Redesigning a nanobody against thioredoxin

The target was thioredoxin from Pseudomonadota.

Target sequence: MPLPNPILCVTDASFEEDVLRPPGILLLDFWAPWCAPCRLLAPLLEELAAEYAGGIRVAKINADANAAAVERLAVRSLPTLILWQDGVERERVLGLSNKSRLAAMLDRYLED

Starting nanobody sequence: QVQLQESGGGLVQPGGSLRLSCAASGSTISLNTVGWYRQVPGKERELVATIEPDGTTNFADSARGRFTISRGNAKNTVYLQMNNLKPEDTAVYYCWSFDDYYNQERTWGQGTQVTVSS

Predicted structure:
């Protein structure tokens, strides 16, 4: 079943065009295939992307394949979610979080 | 807090083998994902291999078929067996441990040098 707001795959090469240049709200997930809590978070992010279609974009970036972004942003834990607004970092969520907490965070930025 | 010590690096001829050890102290790593990165000076780190608590392993394409990764849980150690070594395998090899449940940061060892030259 296709999702209405598919999760974008970001790389070091696409970071500027995918994360920094676009306006609006982006939720960026640093993950790795071997990271069990990252695998638990992934379906929650797909649900949020669908529920917030038209309001936010959701993206993911593999931390082992994209060392430059990891170093630039000092990402030390996985999963790490970074919320961007108009290319500026606003918040980070470290470690596994639940859907309600993430939804409450997103709602704060969409109430403008 | 876990501490990691790599050993087993050294100089080897092309086609040779080395076994790297990642010995842990301070806490057990049997419930942690453990992996190996390597880094050539001036280049970004490269993932080599991982082993998850359930025994699931993954390998970089450059290592697949030549390297194996295993646990010695009674010795709180993870091993990387490297066979048919090539000059492009020359790097500093770092082990790391990731606590899936309590601390979702990786802890890194100090690294061990592997040099493959004719």
């Amino acid at each position: 079943m296709p999702l209405p707001n598919p999760i974008l795959c970001v790389t070091d090469a696409s970071f500027e065009e995918d994360v920094l240049r676009p306006p609006g709200i982006l939720l960026l997930d640093f993950w790795a295939p071997w990271c069990a809590p990252c695998r638990l978070l992934a379906p929650l992010l797909e649900e949020l992307a669908a529920e917030y279609a038209g309001g936010i974009r959701v993206a993911k970036i593999n931390a082992d394949a994209n060392a430059a972004a990891v170093e630039r942003l000092a990402v030390r834990s996985l999963p790490t979610l970074i919320l961007w607004q108009d290319g500026v970092e606003r918040e980070r969520v470290l470690g596994l979080s639940n859907k309600s907490r993430l939804a409450a965070m997103l709602d704060r930025y969409l109430e403008d | 807090q876990v501490q990691l010590q790599e050993s087993g690096g050294g100089l080897v001829q092309p086609g040779g083998s080395l076994r790297l050890s990642c010995a842990a102290s301070g806490s057990t790593i049997s419930l942690n994902t453990v992996g190996w990165y390597r880094q050539v000076p001036g280049k970004e780190r490269e993932l080599v291999a991982t082993i998850e608590p359930d025994g699931t392993t993954n390998f970089a394409d450059s290592a697949r078929g030549r390297f194996t990764i295993s646990r010695g849980n009674a010795k709180n150690t993870v091993y990387l067996q490297m066979n048919n070594l090539k000059p492009e395998d020359t790097a500093v090899y770092y082990c790391w441990s990731f606590d899936d449940y309590y601390n979702q940061e990786r802890t890194w060892g100090q690294g061990t040098q592997v040099t493959v030259s004719s």

All structures and binding effects described here were predicted by computer, and none was measured in an experiment.

The first mutant combined T50W and W96V (numbering is sequential along each chain). The nanobody's Thr50, in CDR2, and Trp96, in CDR3, both rested against the target's Trp34. The pair was predicted to destabilize the complex severely. No reliable binding arrangement emerged, perhaps because adding bulk at one position and removing it at the other spoiled the fit around that ring.

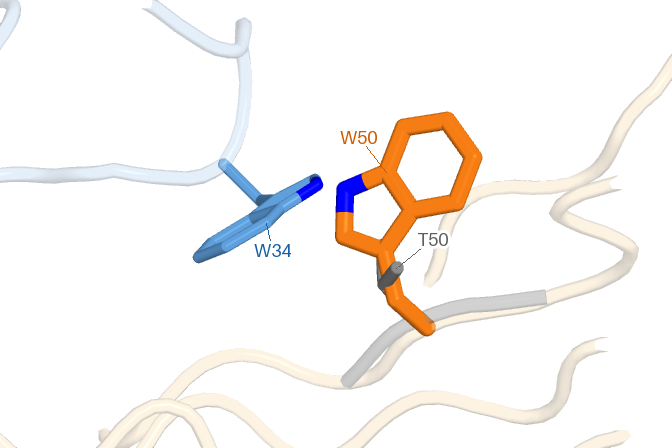
T50W is overlaid on the earlier pose, with the old side chain in gray, the new one in orange and target Trp34 in blue. Dashes in these pictures mark polar contacts in a single prediction; the text goes by what most predictions agree on, which may be fewer bonds.

Next came D100G and R106K in CDR3. Asp100 touched target Pro37, while Arg106 lay against target Trp34 and formed a salt bridge with target Asp64. Strong destabilization was predicted, and the nanobody could not be placed with confidence. Lysine keeps the charge, so arginine's reach and flat end may have mattered, or glycine may have loosened the loop.

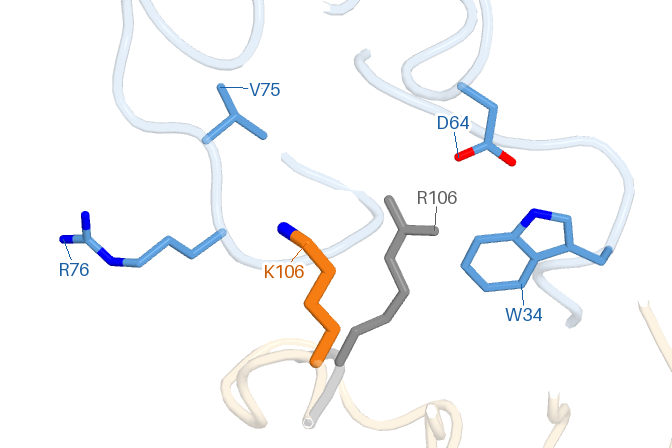
R106K is overlaid on the earlier pose near target Trp34 and Asp64.

T33L, T50Y, Q104D and R106I were tried together. Thr33 in CDR1, Thr50 and Arg106 all contacted target Trp34, and Gln104 in CDR3 shared a backbone-to-backbone hydrogen bond with target Leu78. The set was predicted to destabilize the complex greatly, leaving its geometry uncertain. Crowding around Trp34 and removing the charge facing target Asp64 were both plausible causes.

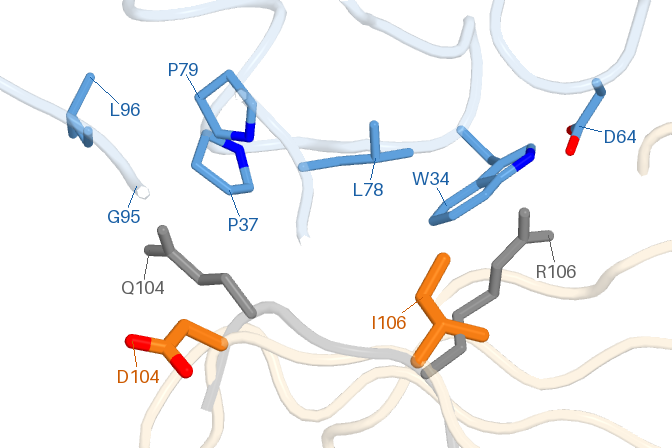
Q104D and R106I appear on the earlier pose with target Trp34, Asp64 and Leu78.

F98M and E105N altered two CDR3 residues: Phe98, nestled among target Trp34, Cys35, Pro37 and Leu78, and Glu105, alongside target Arg76 and Ser77. The prediction was a much less stable complex, with no dependable structure. Flexible methionine may have been a poor substitute for a flat ring, and asparagine removed a negative charge beside the target's arginine.

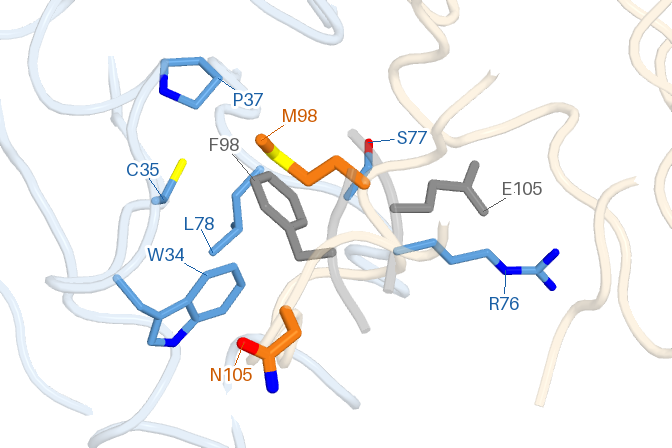
F98M and E105N are shown with target Trp34, Pro37, Arg76 and Ser77.

Another mutant carried T56I, N58D, D100F and Q104Y. Thr56 and Asn58 in CDR2 had no lasting target contact, whereas Asp100 met target Pro37 and Gln104 bonded to the backbone of target Leu78. Together the substitutions were predicted to be highly destabilizing. Without a trustworthy structure, the contacts could not explain why.

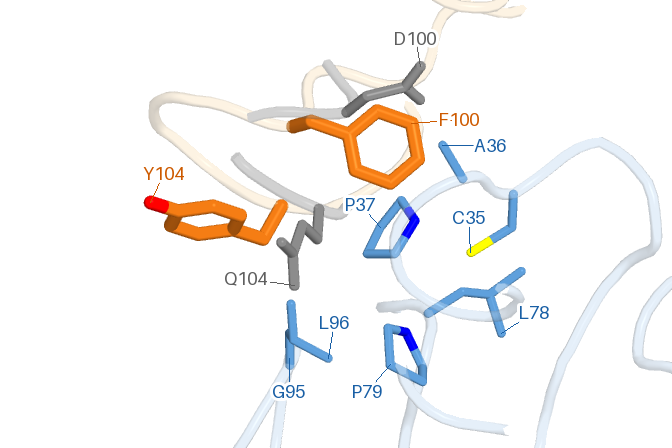
Q104Y and D100F are superimposed on the earlier pose near target Pro37, Leu78 and Gly95.

W96Y and E105S replaced the tryptophan touching target Trp34 and the glutamate beside target Arg76 and Ser77. Predicted stability fell sharply, and the nanobody's position became unclear. Both new side chains were smaller and may have left gaps, while serine also lacked the charge.

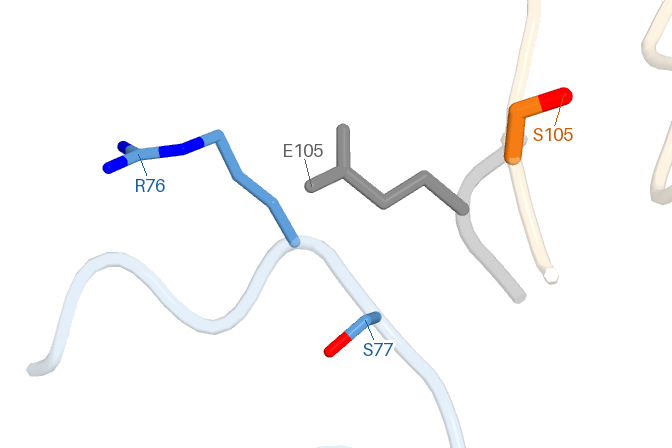
E105S is drawn on the earlier pose beside target Arg76 and Ser77.

T56I was then paired with Q104W. Thr56 had no regular partner on the target, and Gln104 held target Leu78 through its backbone. This mutant was predicted to stabilize the complex and became the working design. Trp104 kept the hydrogen bond and added packing against target Pro37 and Gly95, while Ile56 made no steady contact. The broad ring probably helped by covering that loop surface, although neither substitution was tested alone.

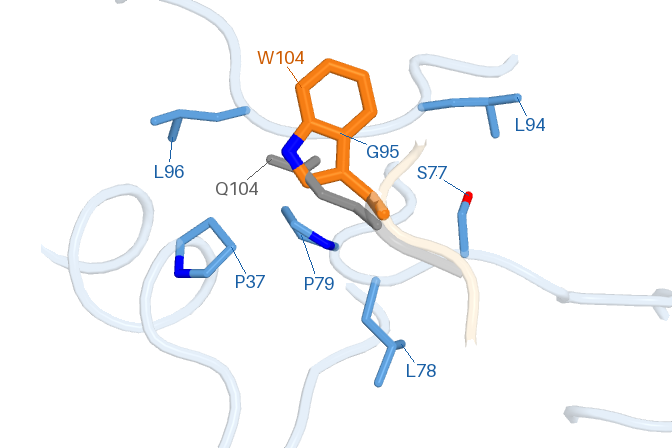
Q104W is shown among target Pro37, Leu78 and Gly95.

E52D and E105D each shortened an acidic side chain. Glu52 in CDR2 touched target Trp34 and formed a salt bridge with target Arg39; Glu105 lay along target Arg76 and Ser77. The pair was predicted to destabilize the complex heavily, and no clear binding mode remained. Since both charges were preserved, lost reach at either position was a reasonable suspect.

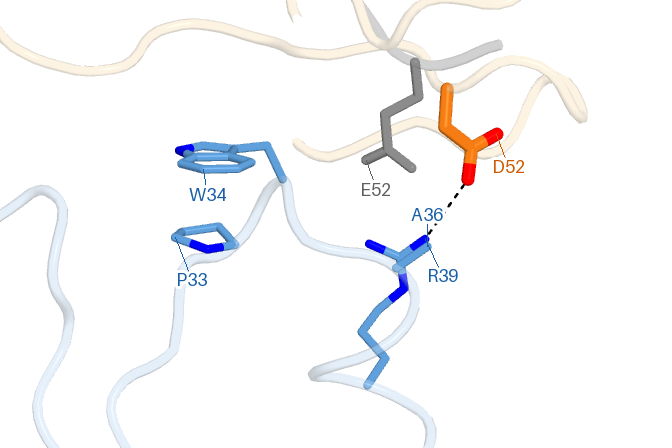
E52D is shown near target Trp34 and Arg39.

T33D, W96M, F98Y and E105D followed. Thr33, Trp96 and Phe98 all bordered target Trp34, and Glu105 adjoined target Arg76 and Ser77. A large loss of stability was predicted, with no convincing placement. An acid beside Trp34, the missing ring at nanobody position 96 or the shorter side chain at 105 could each have contributed.

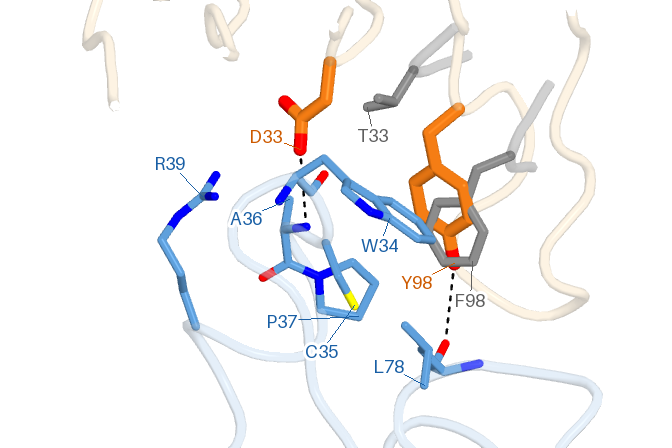
F98Y and T33D appear with target Trp34, Pro37 and Leu78.

With F98N and E105G, the substitutions fell on the ring between target Trp34 and Pro37 and the glutamate next to target Arg76. They were predicted to destabilize the complex substantially. The resulting structure was unreliable, but small asparagine and glycine presumably offered too little surface to pack against.

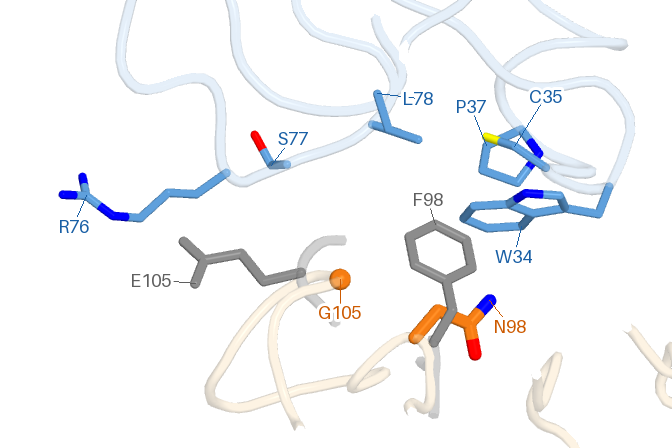
F98N and E105G are overlaid on the earlier pose with target Trp34, Pro37 and Arg76.

D100N and R106Y changed the aspartate touching target Pro37 and the arginine engaging target Trp34 and Asp64. The complex was predicted to be far less stable, and its arrangement was unresolved. Tyrosine cannot form arginine's salt bridge, though neutralizing Asp100 might also have been costly.

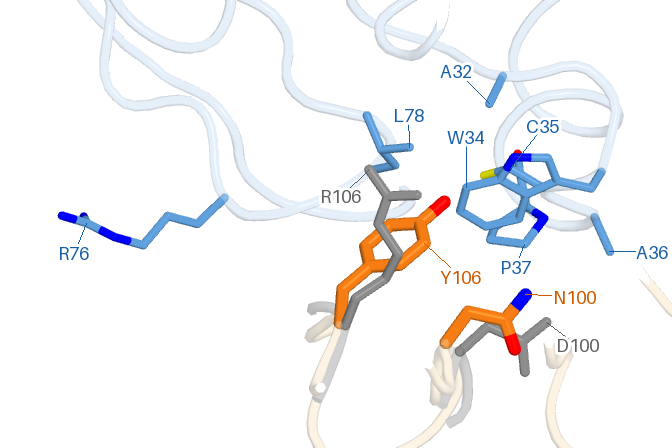
R106Y and D100N are placed on the earlier pose near target Trp34 and Pro37.

D100F and W104Y involved two neighbors of target Pro37, with Trp104 also contacting target Gly95 and Leu78. Here the prediction was severe destabilization. No credible structure was available to explain it, but trading an acid for a bulky hydrophobic ring at nanobody position 100 was one possible cause.

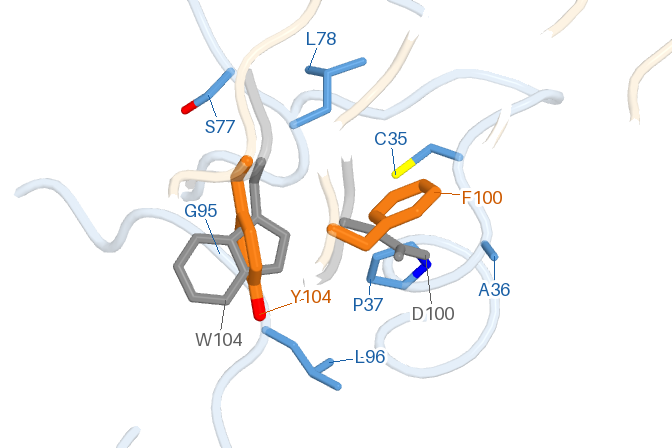
W104Y and D100F are shown around target Pro37, Leu78 and Gly95.

The next mutant joined L31D to F98Y. Leu31 in CDR1 had no persistent target contact, while Phe98 touched target Trp34, Cys35, Pro37 and Leu78. The pair was predicted to stabilize the complex, and both entered the working design. Tyr98 retained Trp34 and Pro37, no longer packed against Cys35, and now met Leu78 through a hydrogen bond to its backbone. The nanobody's Asn103 also gained a backbone hydrogen bond to target Ser77. Tyrosine likely suited the site by adding a polar tip to the ring, though Asp31, without steady contacts itself, may have helped indirectly.

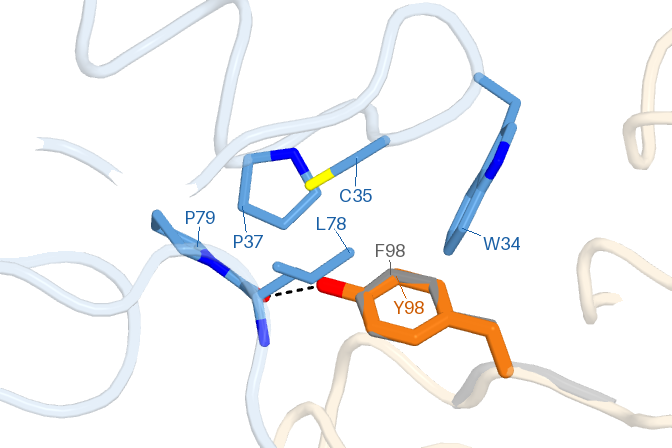
F98Y is shown beside target Trp34, Pro37 and Leu78.

T28I, E52Q, D100E and Y102N came as a set. Thr28 in CDR1 and Tyr102 in CDR3 lacked consistent contacts, Glu52 engaged target Trp34 and Arg39, and Asp100 touched target Pro37. A more stable complex was predicted, so all four joined the working design. Gln52 stayed against Trp34 without the salt bridge, Glu100 stayed against Pro37, and Ile28 and Asn102 found no steady partners. The nanobody's Glu105 gained a salt bridge with target Arg76, which may explain the gain, but no single substitution could be credited.

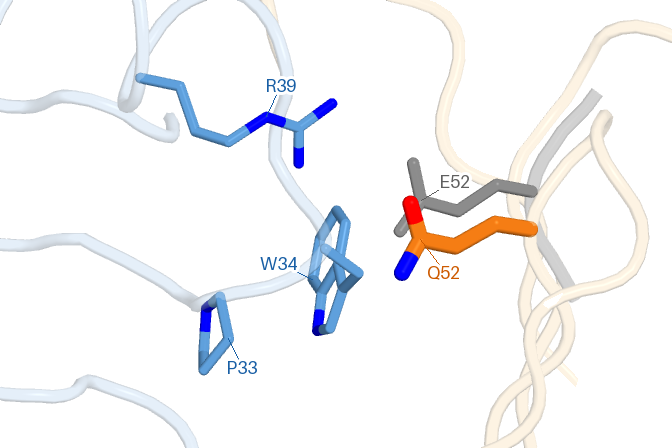
E52Q appears with target Pro33, Trp34 and Arg39.

N102Y and W104Y were tested together. Asn102 had no regular contact, while Trp104 by now covered target Pro37, Leu94 and Gly95 and still bonded to target Leu78. Predicted stability was essentially unchanged, and the working design was kept. Tyr102 remained unengaged; Tyr104 preserved the backbone bond and exchanged Leu94 for target Leu96, suggesting that either aromatic ring could serve.

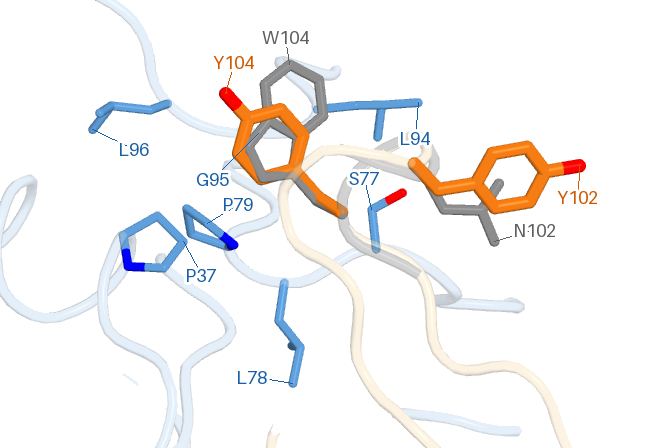
W104Y and N102Y are shown with target Pro37, Leu94, Gly95 and Leu96.

W104Y was also combined with E100M, replacing that same tryptophan and the glutamate against target Pro37. This mutant was predicted to destabilize the complex strongly. Met100 still touched Pro37 and Tyr104 made the same contacts as in the previous mutant, but the nanobody's Asn103 lost its backbone bond to target Ser77. Because Tyr104 had just been tolerated, albeit alongside N102Y, losing the acid at position 100 was the likelier cause.

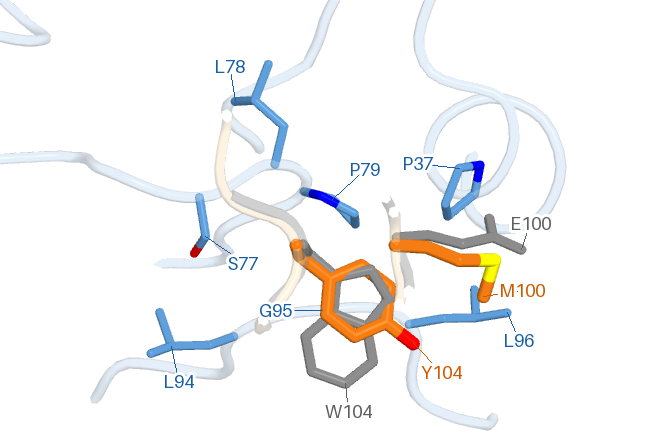
W104Y and E100M are shown near target Pro37, Ser77 and Leu78.

The best design overall carried T28I, L31D, E52Q, T56I, F98Y, D100E, Y102N and Q104W. It was predicted to form a far more stable complex than the starting nanobody, with a confidently modelled interface.

Final sequence: QVQLQESGGGLVQPGGSLRLSCAASGSIISDNTVGWYRQVPGKERELVATIQPDGITNFADSARGRFTISRGNAKNTVYLQMNNLKPEDTAVYYCWSYDEYNNWERTWGQGTQVTVSS

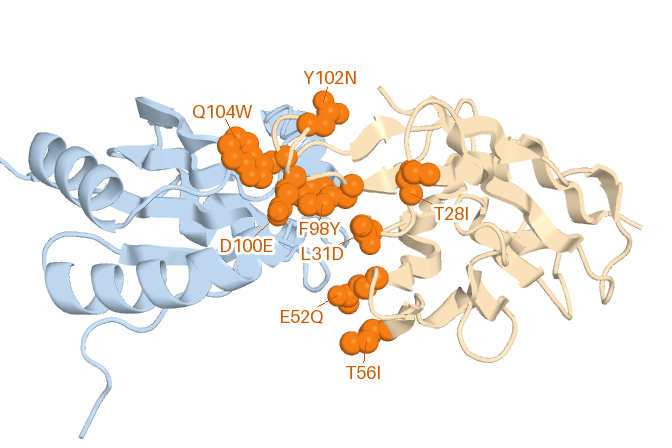
The final complex is shown with thioredoxin in pale blue, the nanobody in pale orange and the substituted side chains as orange spheres.

The predictions favored a nanobody that surrounded target Trp34 with small threonines at 33 and 50, glutamine at 52, tryptophan at 96, tyrosine at 98 and arginine at 106. Arg106 also paired with target Asp64, which the framework's Tyr37 and Leu47 contacted as well. Along CDR3, they favored an aromatic ring at 104 over target Pro37 and Gly95, an acid at 100, and glutamate at 105 facing target Arg76. Hydrogen bonds from Tyr98 and the backbone at 103 and 104 tied the loop to target Ser77 and Leu78, whereas the salt bridge to target Arg39 appeared dispensable.

The predictions disfavored mutants that enlarged Thr50, replaced Thr33, Trp96, Glu105 or Arg106, removed the ring at 98, or removed the charge at 100. Those substitutions always came with others, so each is a reason for caution whose individual cost remains unknown.